Scientist: What is the target, and where does the binder sit on it?

Colleague: It is a DUF4160 domain-containing protein from Acidobacteriota. The binder, a nanobody, covers a helical stretch and a neighbouring strand. Structures and changes in binding all come from computer prediction, with nothing measured at the bench.

Scientist: Here is the target sequence: MPTIWRSGGFRFVIWPDDHTPPHIHVVRGDRVVAVVNLAVDGHPISIRVNYGMKRQEMAFALAVVGENNDLFTREWVKIHGKW

And here is the starting nanobody: EVQLLESGGGLVQAGDSLRLSCAASGRLSSDRVDGWFRQAPGKEREFVAAIDGIDGSTYYADSVKGRFTISRDNAKNTVYLQMNSLKPEDTAIYYCAAIEFYPRGGTNEYDVSIYWGQGTQVTVSS

Backbone model:
Amino acid sequence: MPTIWRSGGFRFVIWPDDHTPPHIHVVRGDRVVAVVNLAVDGHPISIRVNYGMKRQEMAFALAVVGENNDLFTREWVKIHGKW
Amino acid sequence: EVQLLESGGGLVQAGDSLRLSCAASGRLSSDRVDGWFRQAPGKEREFVAAIDGIDGSTYYADSVKGRFTISRDNAKNTVYLQMNSLKPEDTAIYYCAAIEFYPRGGTNEYDVSIYWGQGTQVTVSS
């Protein structure tokens, strides 16, 4: 799985052969701990699923996604060709 | 409209303490997470600390554990960052943030609103 970004012990991953809407898998160690939908088409960032992170930890991951939303969207398009 | 205003930054010497404040205005739910982030020149904005507004649970970056304390005064709608034993590497613009979580009805998904302040400069000289 290609890692797009690393911060604070988390990896931010886009899976090939996935579907819209654009999203990021947040990974700690070898486990996915959350899935975050990117902000596109006027929709804000949203949490698709949280696999057990506390809210204060999730807030860190969301801030990273928010600060890097454009980069992550471009990487999504590189991998999937569209959104 | 929600506005976050940081204050308390300044120039201090290594080993000093400084307390940052973030006053929130507008309609913000007490059921939110507040946090502090910082950005040094030429570096990416990095996480510093966060606090859950309901249960008071905190989370700190490893680089500040034991030196920095985040707290919240619900009556004043203000979040604080107490910074002790400051080092030159703590020099940065410090930003406060508020994150609100909105459950989508009938699902386990959440919409998120993220609010940022404009930042306050902290400079630590040797």
């Amino acid at each position: 799985m290609p890692t797009i970004w690393r911060s604070g012990g988390f990896r931010f991953v886009i899976w090939p052969d996935d579907h819209t809407p654009p999203h990021i898998h947040v990974v700690r160690g070898d486990r996915v701990v959350a899935v975050v939908n990117l902000a596109v088409d006027g929709h804000p960032i949203s949490i698709r699923v949280n696999y057990g992170m506390k809210r204060q930890e999730m807030a860190f991951a969301l801030a990273v996604v928010g600060e890097n939303n454009d980069l992550f969207t471009r990487e999504w398009v590189k991998i999937h060709g569209k959104w | 409209e929600v506005q976050l205003l940081e204050s308390g930054g300044g120039l201090v010497q290594a080993g000093d303490s400084l307390r940052l404040s973030c006053a929130a205005s507008g309609r913000l739910s007490s059921d939110r997470v507040d946090g502090w982030f910082r950005q040094a020149p030429g570096k990416e904005r990095e996480f510093v600390a966060a606090i859950d507004g309901i249960d008071g649970s905190t989370y700190y970056a490893d680089s500040v554990k034991g030196r920095f304390t985040i707290s919240r005064d619900n009556a004043k709608n203000t979040v604080y960052l107490q910074m002790n034993s400051l080092k030159p590497e703590d020099t940065a613009i410090y930003y406060c943030a508020a994150i609100e979580f909105y459950p989508r009805g009938g699902t386990n998904e959440y919409d998120v609103s993220i609010y940022w302040g404009q930042g306050t400069q902290v400079t630590v000289s040797s």

I number each chain sequentially, without an antibody scheme, and every substitution is in the binder. The first trial is Tyr110 to Ala, in CDR3. The tyrosine rests against target Ile47 and forms a backbone-to-backbone hydrogen bond with it. What happens?

Colleague: Predicted binding is stronger, so this becomes the incumbent, the best design so far. Alanine keeps both interactions, which suggests the ring is dispensable. Binder Phe101 gains contact with target Ala59, while binder Val112 trades its backbone bond to target Ile45 for packing against it.

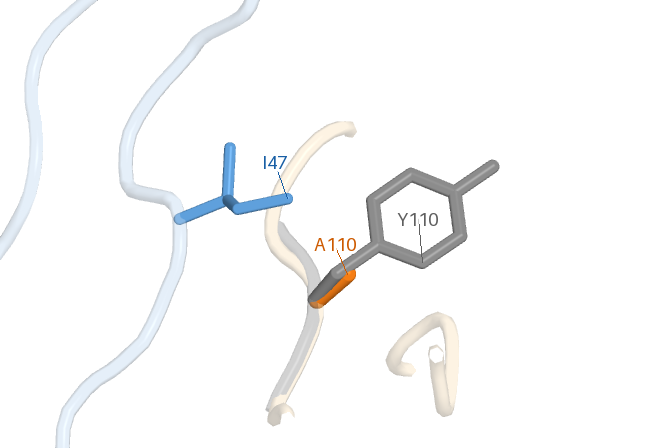
Tyr110 to Ala beside target Ile47, with the old side chain gray, the new one orange and target residues blue. Each close-up shows one of several predicted models, with close polar atoms joined by dashes; the text counts only contacts that most of the models share.

Scientist: What about Tyr59 to Thr, in CDR2? The tyrosine lies against target Gln56 and Glu57.

Colleague: Predicted binding is about the same, and the incumbent stays. Threonine touches Gln56 but no longer Glu57, so the ring's extra reach seems to add little.

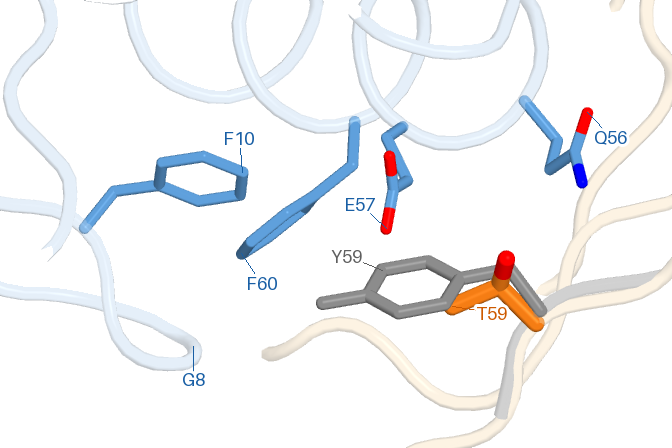
Tyr59 to Thr, with target Gly8, Phe10, Gln56, Glu57 and Phe60.

Scientist: Asp31, in CDR1, forms a salt bridge with target Arg55. How does Asp31 to Ala fare?

Colleague: It makes no real difference to predicted binding and is not kept. Ala31 hydrogen-bonds to Arg55 through its backbone, and binder Ile54 now leans on that arginine. These contacts may compensate, or the salt bridge may be worth little.

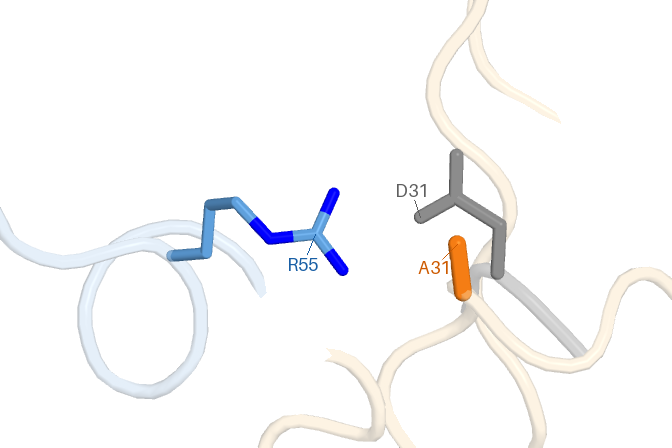
Asp31 to Ala, with target Arg55.

Scientist: Take Ser57 to Asp in CDR2 together with Ile99 to Val in CDR3. The serine grazes target Gln56, and the isoleucine sits against target Ala59.

Colleague: The pair gives stronger predicted binding, and both join the incumbent. Asp57 forms a salt bridge with target Lys54, while Val99 keeps the Ala59 contact. The new charge pair is a plausible cause, though this trial cannot separate the two substitutions.

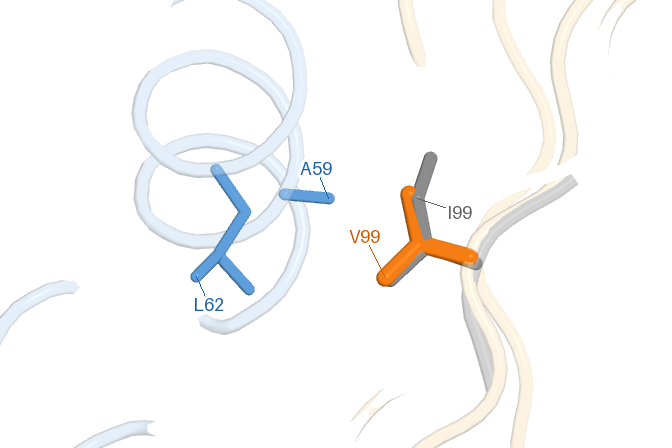
Ile99 to Val, with target Ala59 and Leu62.

Scientist: And Ile54 to Val with Glu109 to Pro? The isoleucine, in CDR2, only brushes target Arg55. The glutamate, in CDR3, lies against target Arg48.

Colleague: Predicted binding weakens, so neither is kept. Both new residues touch much what the old ones did. Binder Asp31 swaps its salt bridge to Arg55 for a backbone hydrogen bond, and binder Tyr59 reaches target Gly8 and Phe10. Losing a negative charge near Arg48 could matter, but the contacts don't settle it.

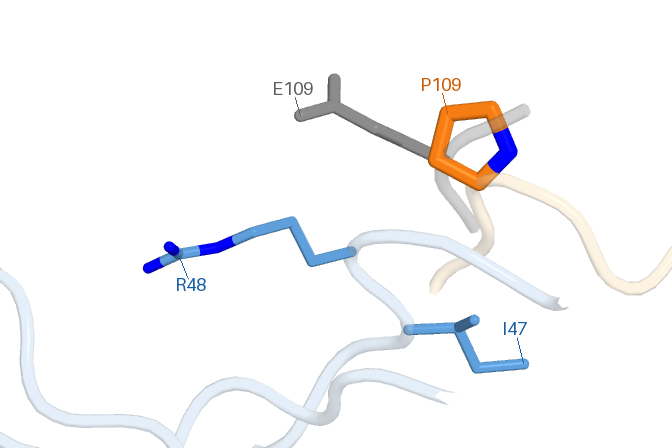
Glu109 to Pro, with target Ile47 and Arg48.

Scientist: What does Ala110 to Glu do? The alanine touches target Ile47 and bonds to its backbone.

Colleague: Predicted binding holds level, and alanine stays. Glutamate preserves both interactions, as fits a position that works mainly through its backbone.

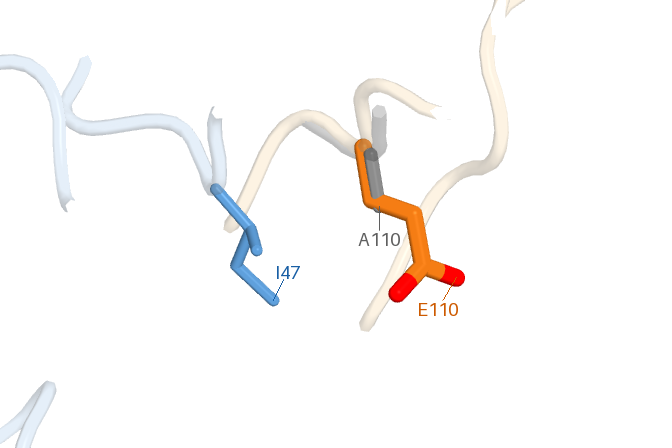
Ala110 to Glu, with target Ile47.

Scientist: Consider Phe101 to Gly, in CDR3. The ring nestles against target Ile47, Ala59 and Leu62.

Colleague: Predicted binding is far weaker, and the substitution is dropped. Glycine makes no lasting contact. Binder Tyr102 now touches Ile47, but Ala110 loses its packing there, and the salt bridge from Asp57 to target Lys54 goes. The ring probably anchors the loop by covering the hydrophobic patch between strand and helix.

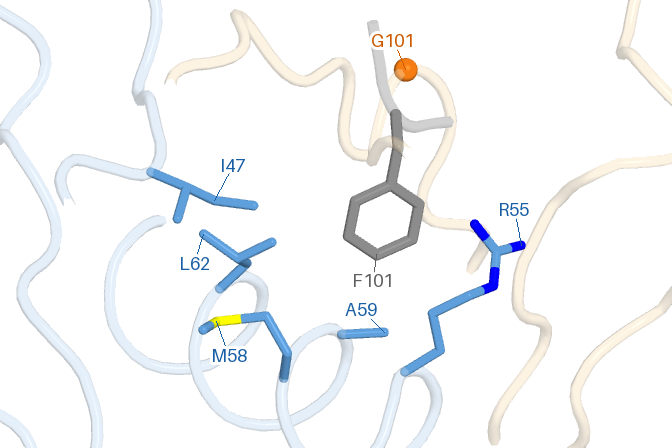
Phe101 to Gly, with target Ile47, Arg55, Met58, Ala59 and Leu62.

Scientist: How about Tyr59 to Leu with Asn108 to Pro? In the incumbent, the tyrosine touches target Gln56, Glu57 and Phe60. The asparagine, in CDR3, skims target Ile47, Arg48 and Val49.

Colleague: Predicted binding strengthens, making this the new incumbent. Leu59 retains Gln56 and Glu57, and Pro108 settles against Val49. Binder Asp57 adds a hydrogen bond to Gln56. At target Arg55, binder Ile54 makes contact and Asp31 exchanges its salt bridge for a backbone bond. Proline may stiffen the loop while offering a nonpolar surface, but either substitution could be responsible.

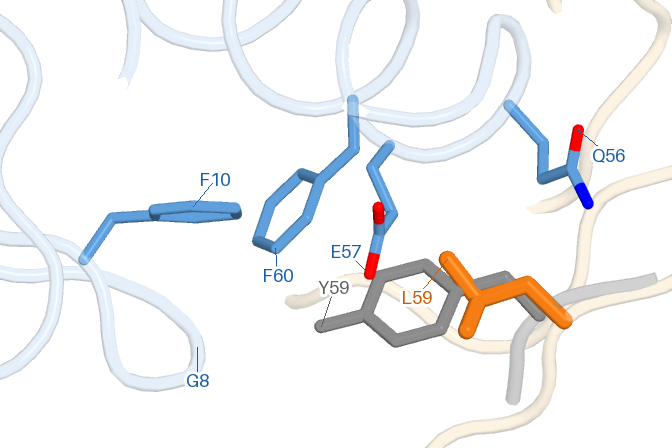
Tyr59 to Leu, with target Gly8, Phe10, Gln56, Glu57 and Phe60.

Scientist: Now Asp52 to Tyr with Ala110 to Glu. The aspartate, in CDR2, sits against target Arg55 in a salt bridge, and the alanine holds target Ile47 as before.

Colleague: That leaves predicted binding much weaker, and the incumbent stands. Tyr52 touches Arg55 and Gln56 but cannot pair charges. Glu110 keeps Ile47 and forms its own salt bridge to Arg55, yet binder Asp31 and Ile54 lose that arginine, and Asp57 loses target Lys54. Since Glu110 was neutral earlier, suspicion falls on the tyrosine.

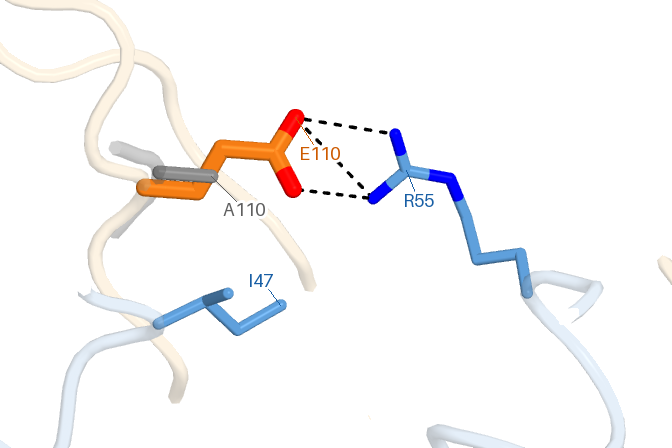
Ala110 to Glu, with target Ile47 and Arg55.

Scientist: Suppose Asp52 to Tyr comes with Arg104 to Lys. The aspartate has that salt bridge to target Arg55, while the arginine, in CDR3, hardly reaches target Ser46.

Colleague: Again predicted binding is far weaker, and both are dropped. Lys104 has no stable contact. Tyr52 lies against Arg55 without the salt bridge, and binder Asp31 and Ile54 again lose the arginine. The shared tyrosine looks the likelier cause.

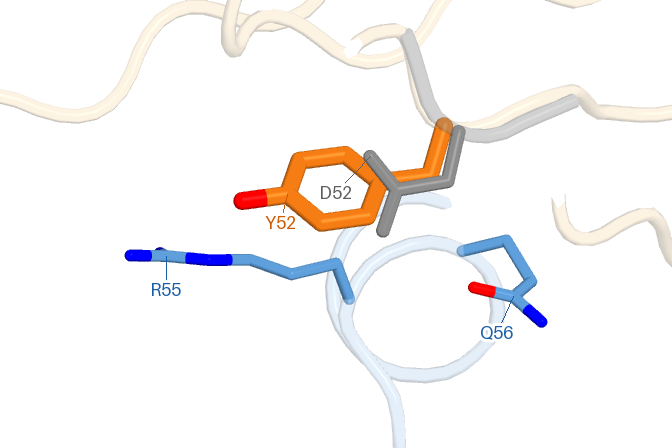
Asp52 to Tyr, with target Arg55 and Gln56.

Scientist: What of Asp52 to Glu with Leu59 to Asp? The aspartate pairs with target Arg55, and the leucine rests on target Gln56 and Glu57.

Colleague: Weaker predicted binding follows, so the incumbent remains. Glu52 preserves the salt bridge, but Asp59 scarcely touches Glu57, and binder Trp116 loses target Glu67. An acid near Glu57 may be repelled, or the longer glutamate may fit less well.

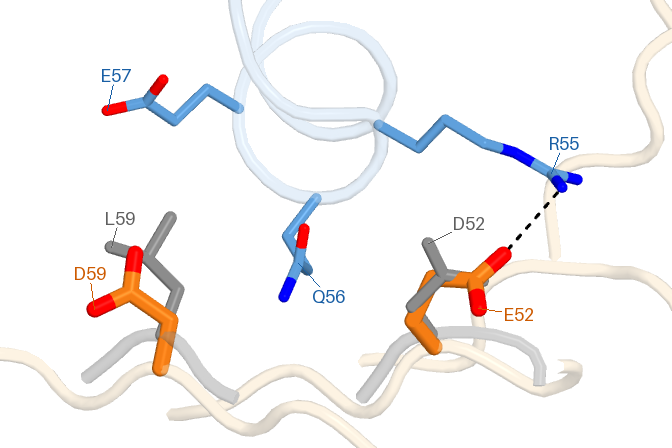
Asp52 to Glu and Leu59 to Asp, with target Arg55, Gln56 and Glu57.

Scientist: And Ala110 to Glu alone, on this incumbent? Alanine still has its packing and backbone bond with target Ile47.

Colleague: Predicted binding is essentially unchanged, so alanine is retained. Glu110 keeps both interactions, though binder Trp116 loses target Glu67. This points further toward Tyr52 as the trouble in their earlier pairing.

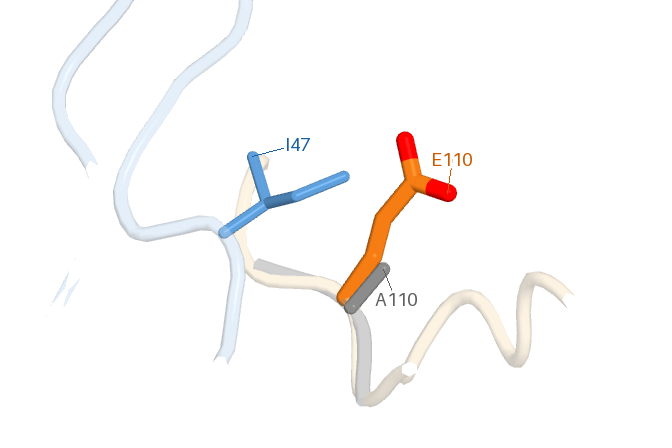
Ala110 to Glu, with target Ile47.

Scientist: Next is Val33 to His with Val99 to Ile. Val33, in CDR1, sits against target Arg55, Gln56 and Ala59, and Val99 also touches Ala59.

Colleague: Predicted binding is much weaker, and neither is adopted. The model cannot place the binder reliably, so there are no new contacts to read. Ile99 was accommodated in earlier designs, which suggests that histidine is too bulky or polar for a close fit against the helix, though it is not tested alone.

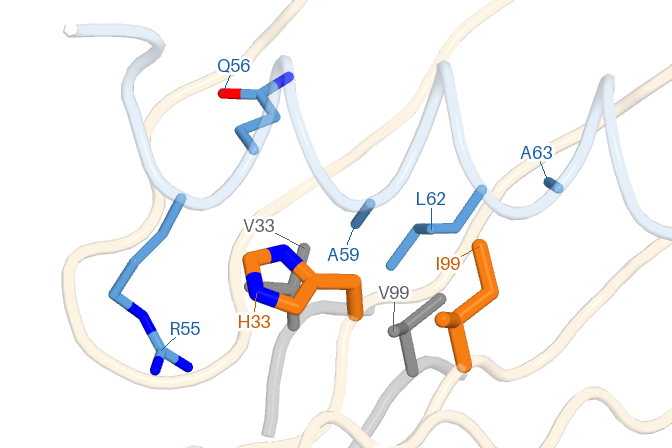
Val33 to His and Val99 to Ile, with target Arg55, Gln56, Ala59, Leu62 and Ala63.

Scientist: What about Val33 to Asp with Glu109 to Arg? The valine has those same helix contacts, and the glutamate lies against target Arg48.

Colleague: The pair is rejected, with far weaker predicted binding. Once more, no trustworthy arrangement of the complex emerges. Aspartate might bury a charge against target Ala59, and arginine would bring a like charge toward Arg48. Either could do the damage.

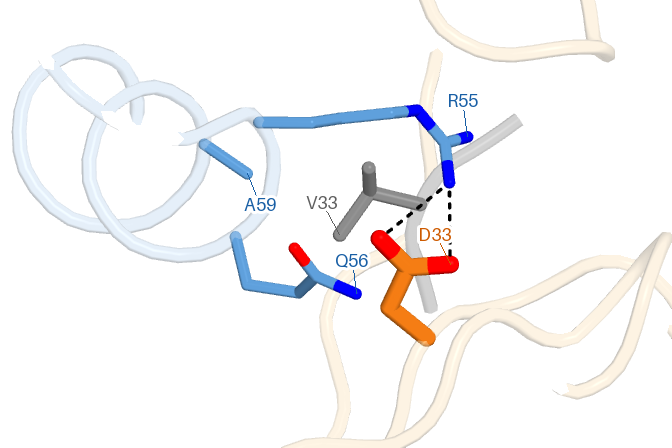
Val33 to Asp, with target Arg55, Gln56 and Ala59.

Scientist: How does Asp52 to Tyr fare by itself, replacing the salt-bridge partner of target Arg55?

Colleague: Predicted binding is far weaker, and aspartate stays. Tyrosine still touches Arg55, but the salt bridge goes, along with the contacts from binder Asp31 and Ile54 and the hydrogen bond from Asp57 to target Gln56. This substitution is enough to account for both earlier losses involving it. The small acid probably organizes the contacts around Arg55.

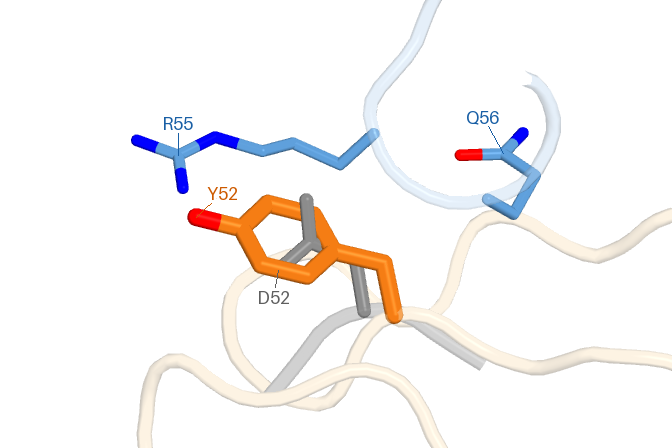
Asp52 to Tyr, with target Arg55 and Gln56.

Scientist: Take Leu59 to Ile with Asp111 to Asn. The leucine touches target Gln56 and Glu57, and the aspartate, in CDR3, just grazes target Ser46.

Colleague: Much weaker predicted binding results, and the incumbent holds. Both new residues keep the old contacts, although binder Pro108 loses target Val49 and Trp116 loses its hydrogen bond to target Glu67. The contacts don't explain so large a drop.

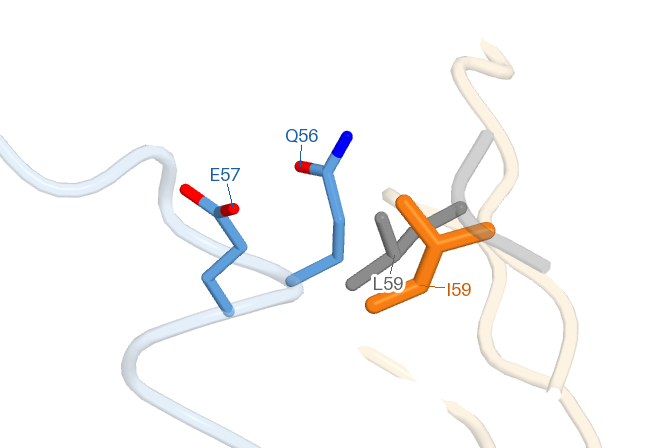
Leu59 to Ile, with target Gln56 and Glu57.

Scientist: And Phe101 to Arg? The ring now touches target Ile47, Arg55, Met58, Ala59 and Leu62.

Colleague: Predicted binding is weaker, so phenylalanine remains. Arginine keeps only the Ile47 packing and puts its positive charge near Arg55. Binder Val99 picks up Leu62, while Pro108 and Trp116 lose contacts. The long side chain may partly cover the patch that glycine left bare, but its charge seems ill suited there.

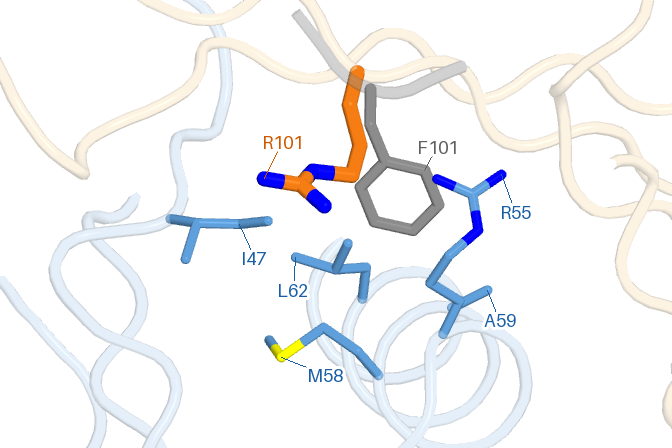
Phe101 to Arg, with target Ile47, Arg55, Met58, Ala59 and Leu62.

Scientist: Consider Asp57 to Asn with Val112 to Leu. The aspartate forms a salt bridge with target Lys54 and a hydrogen bond with Gln56. The valine, in CDR3, fits against target Ile45, Ile47 and Leu62.

Colleague: Predicted binding becomes far weaker, and both are discarded. Asn57 loses the salt bridge and only brushes Gln56, while Leu112 retains just Leu62. Lost charge pairing and a poorer hydrophobic fit are both plausible causes.

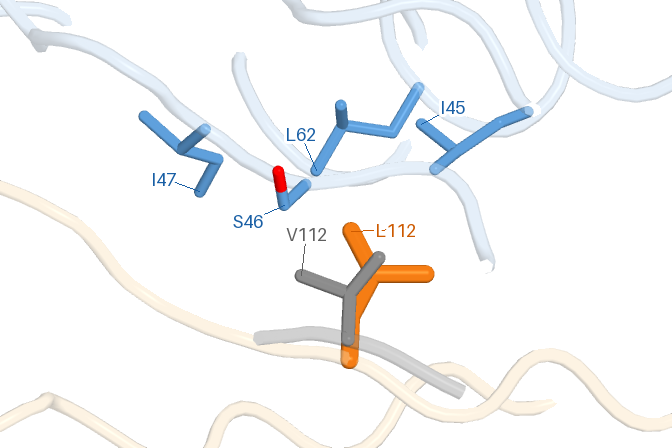
Val112 to Leu, with target Ile45, Ser46, Ile47 and Leu62.

Scientist: What about Asp57 to Gln with Ala110 to Leu? The aspartate engages target Lys54 and Gln56, and the alanine has its usual hold on target Ile47.

Colleague: Predicted binding is weaker, and neither is kept. Gln57 merely skims both partners. Leu110 preserves the Ile47 interactions, though binder Pro108 loses target Val49. The missing salt bridge is the likelier cause, but the leucine's bulk could contribute.

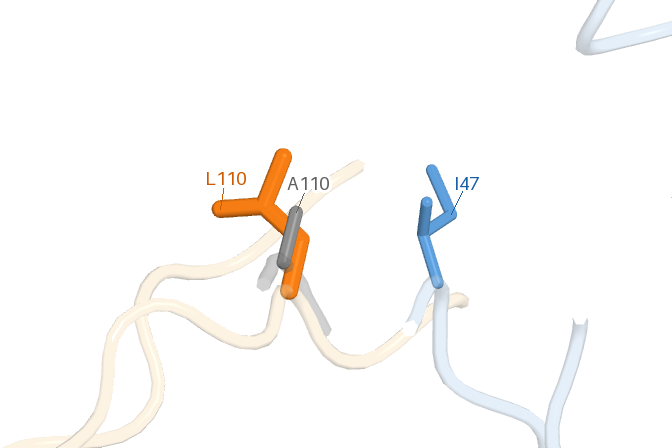
Ala110 to Leu, with target Ile47.

Scientist: Which design comes out best overall?

Colleague: The one carrying Ser57 to Asp, Tyr59 to Leu, Ile99 to Val, Asn108 to Pro and Tyr110 to Ala. Its predicted binding is far stronger than the starting design's, and its interface is confidently modelled.

Its sequence is: EVQLLESGGGLVQAGDSLRLSCAASGRLSSDRVDGWFRQAPGKEREFVAAIDGIDGDTLYADSVKGRFTISRDNAKNTVYLQMNSLKPEDTAIYYCAAVEFYPRGGTPEADVSIYWGQGTQVTVSS

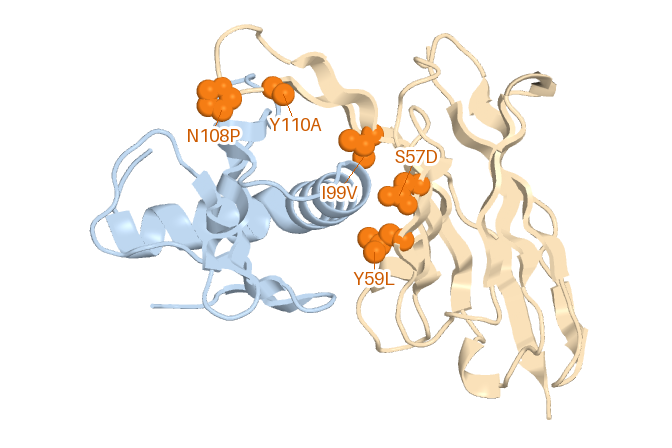
The whole final complex, with the target pale blue, the binder pale orange and side chains that differ from the start as orange spheres.

Scientist: So what does this target want from a binder?

Colleague: The predictions favor hydrophobic cover between strand and helix, with acids facing the nearby basic residues. The clearest cases are binder Phe101, over target Ile47, Ala59 and Leu62, and binder Asp52, paired with target Arg55. Evidence from paired substitutions also supports Asp57 facing target Lys54, compact valines at binder positions 33 and 112, and Leu59 with Pro108.

Binder position 110 bonds to the target strand through its backbone, so alanine suffices and glutamate is tolerated, while position 31 can do without its charge. Framework Phe37, Phe47, Arg45 and Trp116 meet target Phe60, Ala63 and Glu67, but no trial tests them.

The predictions argue against stripping the ring from binder position 101, putting a positive charge there, or placing tyrosine at 52. Less certainly, they discourage bulk or charge at 33, neutral amides at 57 and replacing the acid at 109, beside target Arg48.